# Mutating a minibinder against ribosomal protein uL29

The target is large ribosomal subunit protein uL29 from the Parcubacteria group: MDIVALRTKSPQELDALLTDARARLSDLRFRLHAHELKNVHEIRETRRTIARILTIRNSRKPQADSRKPSVRVPA

The starting binder is an 85-residue miniprotein: SEKLKRRIKKMFRDLADDFGDDVEIEAEPKGDGVIIYIRLPDSFSDEDAEETVDIYVEELKDEGYSVEIIGREDNLFQVFVKEAN

The site is a helical surface rich in arginine. Acidic side chains on the binder's two helices pair with target R22, R29, R44, R47, R48, R52 and R57, while binder F19, F44 and I55 lie against a patch formed by target I50, A51, L54 and T55.

All structures and effects on binding here are computed from a prediction of the interface, not measured. Each candidate adds mutations to the best binder so far, the incumbent, and is compared with it.

## E to L at position 28, R to L at position 39, T to Q at position 52

Consider these three mutations. Do they raise, lower or preserve predicted binding? They raise it greatly, and this candidate becomes the incumbent.

On the binder's second helix, T52 only grazes target L54. The longer Q52 rests against target A51 and L54 and hydrogen-bonds to the A51 backbone and to T55. The binder shifts, and its F19 and D21 also gain hydrogen bonds to target T55. Strand positions 28 and 39 have no steady contact before or after, so glutamine's reach is the likeliest explanation, though it is not tested alone.

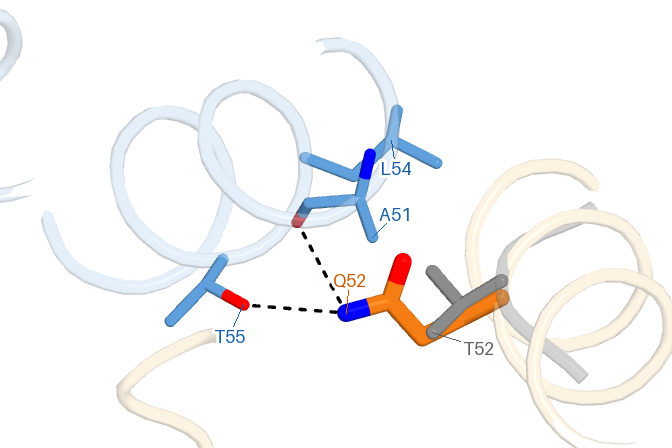
T to Q at position 52 beside target A51, L54 and T55, with the old side chain gray, the new one orange and target residues blue. Dashes in these pictures mark polar contacts in a single prediction; the description keeps to bonds found in a majority of the models.

## D to N at position 42

Does this mutation make a better binder? Yes, the prediction improves, and N42 is carried forward.

In a binder loop, D42 has no steady partner. N42 lies against K68 in the target's tail and makes a backbone hydrogen bond to it, while binder E73 gains contact with target V71. Losing a negative charge near a lysine is no obvious advantage, so the benefit may come from how the loop and tail settle together.

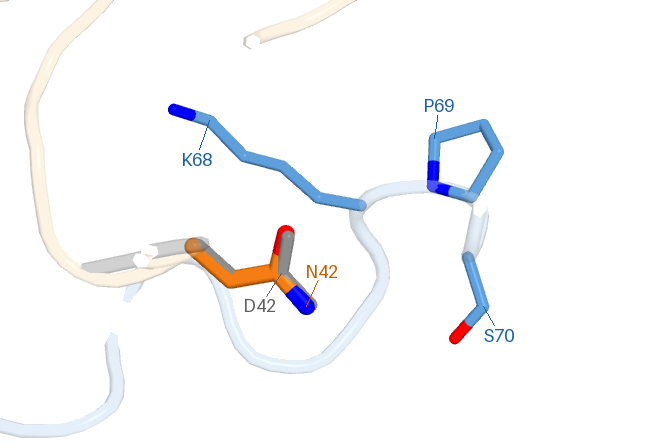
D to N at position 42 near target K68, P69 and S70, with the old binder laid onto the new pose.

## L to H at position 28, F to Y at position 44, D to Y at position 46, E to V at position 51

Is this candidate predicted to be better, worse or tied? Far worse, so the incumbent stays.

Binder loop residue F44 lies against target L54 and N58. Y44 hydrogen-bonds to target T55 but gives up L54. On the second helix, V51 still touches target R22 but cannot form the salt bridge that E51 makes. The binder moves, and its F19 loses its hold on target R48, A51 and T55. Positions 28 and 46 make no steady contact, which points to 44 and 51 without separating them.

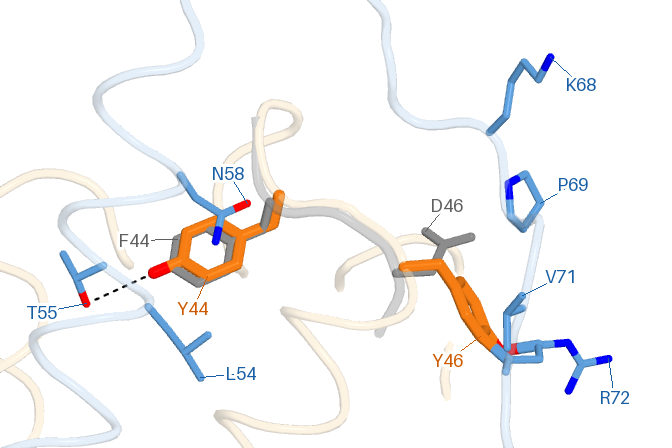
F to Y at position 44 and D to Y at position 46, with target residues including L54, T55, N58 and K68.

## K to R at position 5, M to L at position 11, S to D at position 66

Can these mutations be regarded as beneficial for engaging the target? No, they are predicted to be detrimental and are dropped.

Positions 5 and 11 on the first helix and 66 on the third strand have no steady target contact in either form. Yet the binder shifts, again pulling its F19 off target R48, A51 and T55. The effect appears indirect, and the contacts do not reveal which mutation causes it.

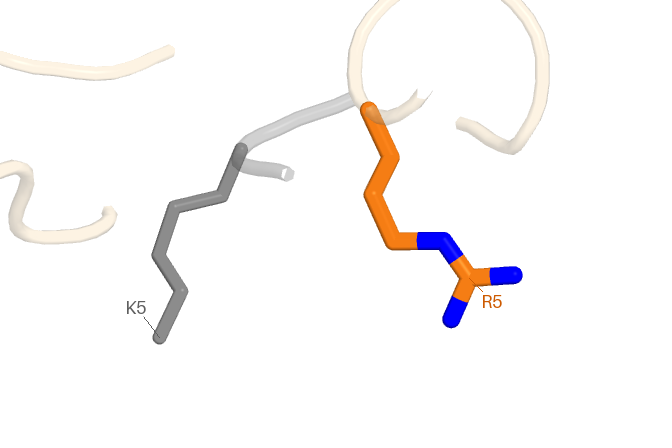
K to R at position 5, with the old binder laid onto the new pose and no target residue near enough to draw.

## K to R at position 5, D to V at position 21, V to I at position 79, E to P at position 83

Do these mutations raise, lower or preserve predicted binding? They raise it, and all four pass into the new incumbent.

Only binder loop position 21 touches the target. D21 hydrogen-bonds to target T55, whereas V21 keeps only the close contact, plausibly suiting threonine's methyl group. Binder F44 also gains contact with T55, although binder Q52 loosens against target A51 and L54. No single mutation can take the credit, but R5 is evidently tolerable in this company.

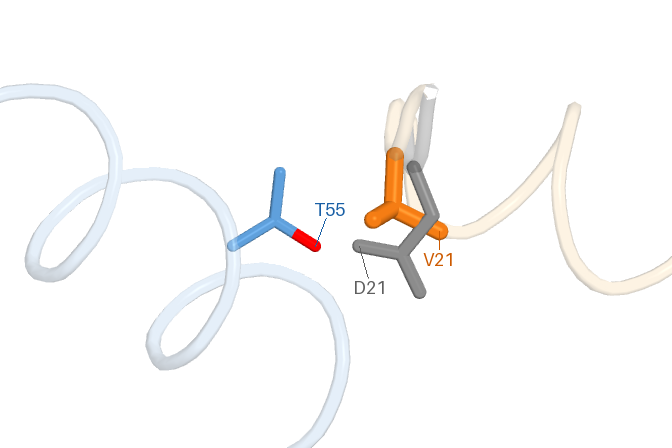
D to V at position 21 beside target T55.

## E to R at position 24

Does this charge reversal make a better binder? No, the prediction is about the same, and E24 stays.

Neither side chain at this first-strand position makes steady contact with the target, which probably explains why the charge matters so little.

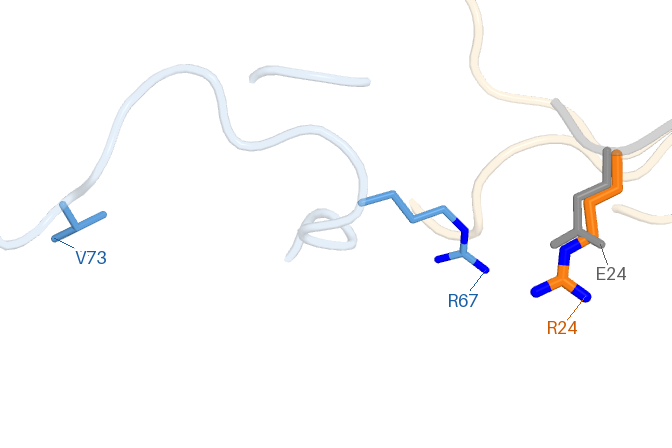
E to R at position 24, with target R67 and V73.

## L to F at position 39, S to D at position 43, E to Q at position 51

Would you tag this candidate better, worse or tied? Far worse in the prediction, and it is set aside.

In the incumbent, L39 on the second strand has come to rest against target V71, a contact F39 lacks. Binder loop residue S43 hydrogen-bonds to the backbone of target N58, which D43 merely brushes. Binder Q51 reduces the salt bridge with target R22 to a neutral hydrogen bond. Binder D48 picks up R22, apparently without making up for these losses.

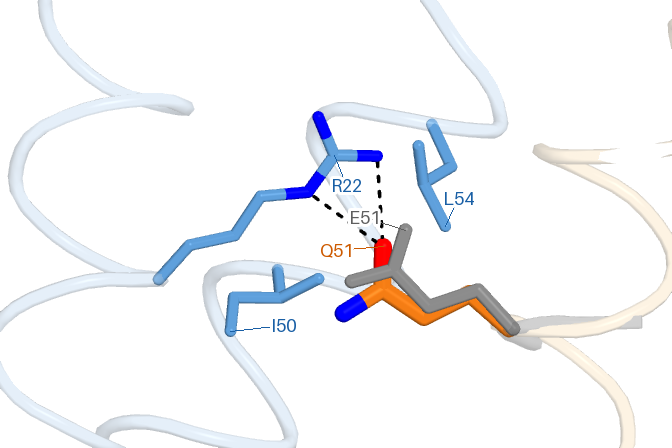
E to Q at position 51 with target R22, I50 and L54.

## F to Y at position 19, F to Y at position 44, E to H at position 58, D to E at position 62

Are these mutations beneficial for engaging the target? No, they are predicted to be strongly detrimental, and the incumbent holds.

Y19 on the binder's first helix keeps phenylalanine's contacts, and H58 and E62 on the second still meet target R47. Binder Y44 once more hydrogen-bonds to target T55 while losing L54, suggesting that a hydroxyl draws the ring off its hydrophobic partner. Binder E59 also loses its salt bridge to target R47, so the blame may be shared.

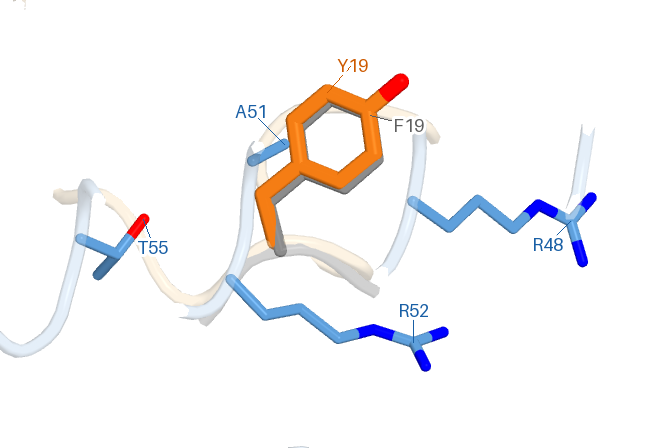
F to Y at position 19 with target R48, A51, R52 and T55.

## E to Q at position 24

Consider removing this charge. Does that raise, lower or preserve predicted binding? It roughly preserves it, leaving the incumbent in place.

Binder Q24 just brushes target V73, and binder L39 slips off target V71. Position 24 again looks permissive, and the V71 contact seems dispensable.

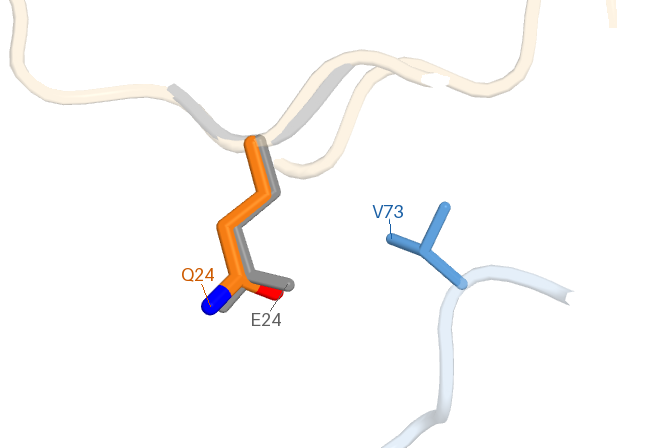
E to Q at position 24 near target V73.

## E to L at position 26, D to H at position 48, E to T at position 58

Do these mutations make a better binder? No, a far worse one by prediction, and they are discarded.

The candidate has no reliable modelled placement, so only the old contacts can guide us. Binder E26 grazes target V73, and binder E58 lies against target R47. D48, on the binder's second helix, does much more: it touches target L54, hydrogen-bonds to N58 and forms a salt bridge with R57. A bulkier, mostly neutral histidine would struggle to do all three.

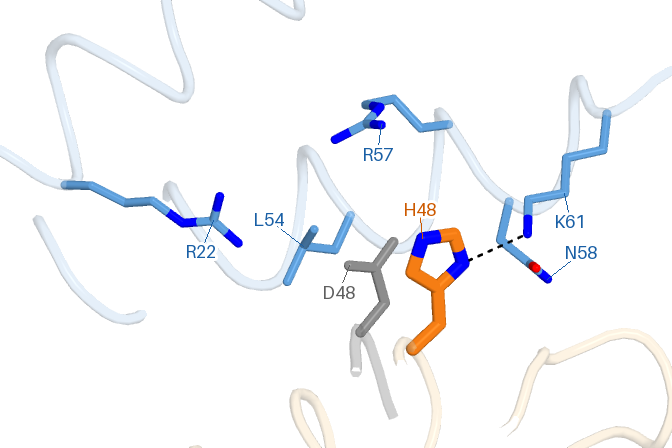
D to H at position 48, with target residues including L54, R57 and N58.

## L to F at position 15, E to N at position 24, D to E at position 62

Better, worse or tied? This candidate is predicted to be far worse and is not kept.

On the first helix, F15 loses leucine's faint contact with target R48. Binder N24 has no steady partner, and binder E62 keeps the salt bridge to target R47. Binder Q52 loses its hydrogen bond to the backbone of target A51. These small changes hardly explain so large a drop, though a bulky ring at 15 might disturb the binder's own packing.

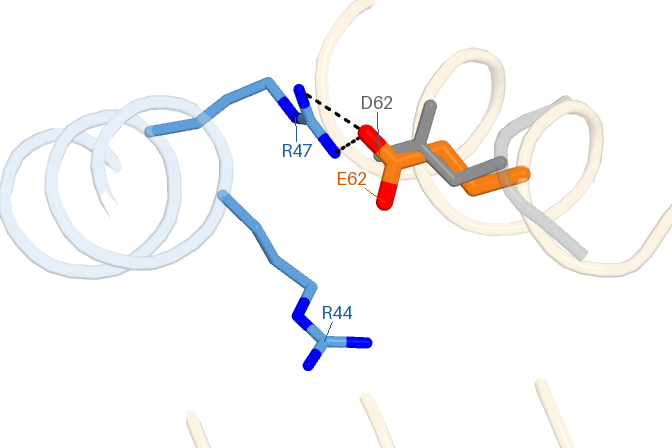
D to E at position 62 with target R44 and R47.

## F to Q at position 19, L to N at position 39, S to Y at position 43

Can these mutations be considered beneficial? No, the predicted harm is large, and the incumbent remains.

Binder Q19 keeps the backbone hydrogen bond to target T55 but trades contact with target R48 for R52. Binder N39 leaves target V71. Binder Y43 spreads over target N58, S59 and A64 but lacks serine's hydrogen bond. Broader contact apparently does not replace the specific interactions lost.

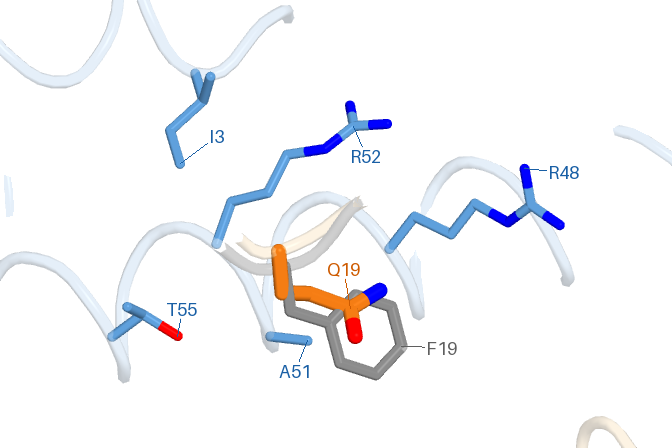
F to Q at position 19, with target residues including R48, A51, R52 and T55.

## L to V at position 39, D to N at position 48, E to I at position 51, E to K at position 58

Do these mutations raise, lower or preserve predicted binding? They lower it sharply, and none is retained.

No dependable placement emerges. The mutations remove the acids that pair with target R57 and R22, put a lysine where glutamate meets target R47, and shorten the side chain touching target V71. Stripping so much negative charge from the second helix plausibly spoils its match to the arginines.

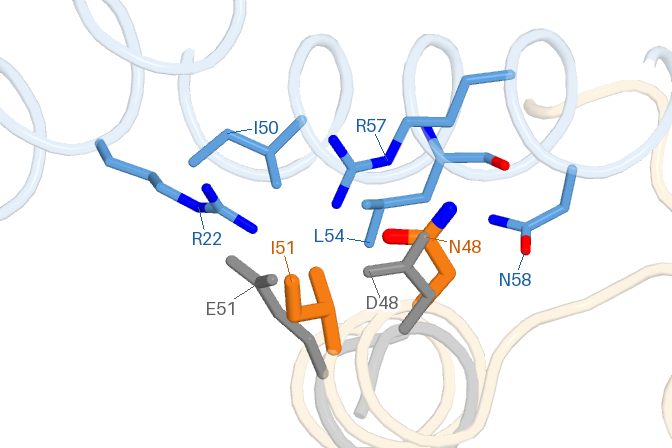
D to N at position 48 and E to I at position 51 near target R22, L54, R57 and N58, with the candidate laid onto the incumbent's pose.

## F to N at position 19, S to N at position 43, E to Q at position 59

Does this combination make a better binder? No, it is predicted to be far worse, so the incumbent stands.

Binder E59, on the second helix, forms salt bridges with target R44, R47 and R48. Neutral Q59 keeps only a contact with R44 and a hydrogen bond to R47. Binder N19 loses target R48, while binder N43 preserves the hydrogen bond to target N58. Positions 19 and 59 are therefore the likelier causes.

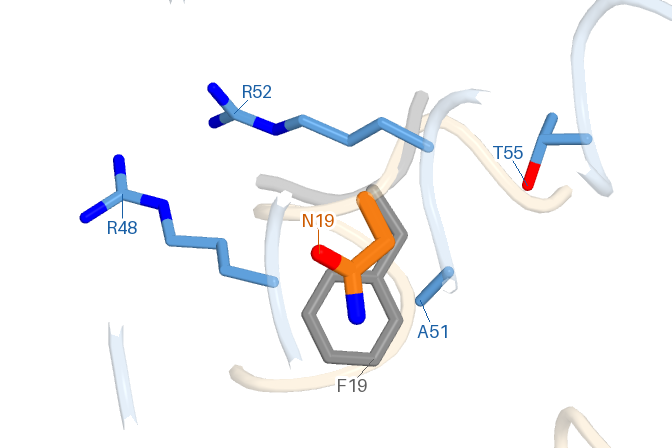
F to N at position 19 with target R48, A51, R52 and T55.

## L to Y at position 15, D to E at position 18, F to L at position 19

How would you tag these first-helix mutations: better, worse or tied? Far worse, according to the prediction, and they are left behind.

Binder Y15, like leucine, only skims target R48. Binder E18 keeps both salt bridges, to target R48 and R52, but loses the backbone hydrogen bond to R52. Binder L19 still lies against target R48 and A51 but loses the backbone hydrogen bond to T55. Preserving charge and hydrophobicity seems insufficient when the geometry changes.

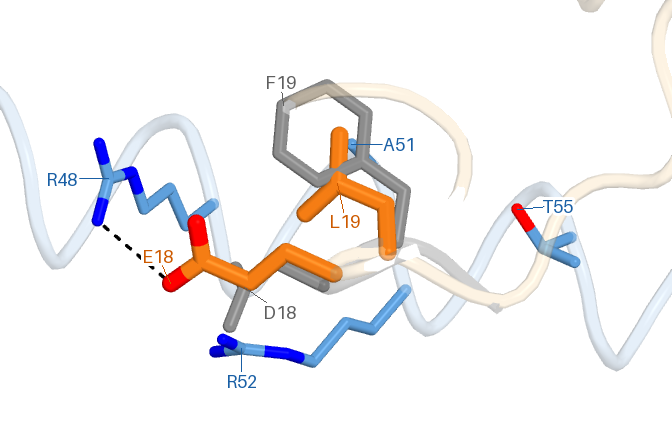
F to L at position 19 and D to E at position 18, with target R48, A51, R52 and T55.

## F to D at position 19, E to M at position 26, Y to W at position 37, I to Y at position 55

Can these mutations be regarded as helpful for engaging the target? No, they are predicted to be very damaging and are rejected.

The model finds no convincing placement. In the incumbent, binder F19 and I55 both cover target A51, with I55 also touching target R47 and I50. A charge at 19 and a large ring at 55 may fit this patch poorly. Binder Y37 and E26 meet only the tail, at target P74 and V73, but their replacements cannot be cleared of blame.

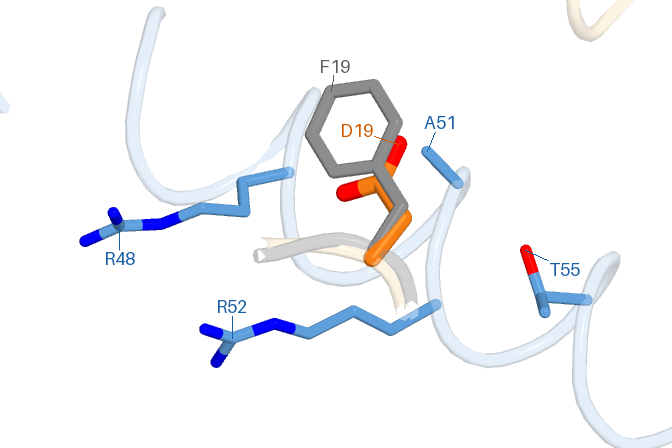
F to D at position 19 with target R48, A51, R52 and T55.

## What this target wants from a binder

The best design comes from the fifth candidate and is predicted to bind far better than the start, with a confidently modelled interface: SEKLRRRIKKMFRDLADDFGVDVEIEALPKGDGVIIYILLPNSFSDEDAEEQVDIYVEELKDEGYSVEIIGREDNLFQIFVKPAN

It carries R5, V21, L28, L39, N42, Q52, I79 and P83.

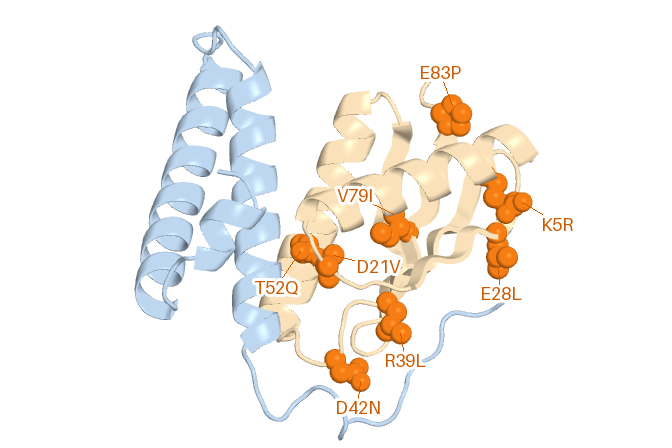
The whole final complex, with the target pale blue, the binder pale orange and side chains that differ from the start as orange spheres.

The predictions favor a hydrophobic center over target I50, A51, L54 and T55, supplied by binder F19, V21, F44 and I55. Hydrogen bonds secure it, from binder Q52 to target A51 and T55 and from binder S43, S45 and D48 to target N58. Binder N42, which meets target K68, is the only improvement shown in isolation, while position 24 tolerates acidic, basic and neutral side chains.

Around that center, the predictions favor acids facing the arginines: binder D18 for target R48 and R52, D48 for R57, E51 for R22, and E59, D62 and E63 for the cluster of R44, R47 and R48. They disfavor candidates that neutralize 48, 51 or 59, replace either phenylalanine, lengthen D18 or D62, or put an aromatic ring at 15, though each of these warnings comes from mutations made in combination.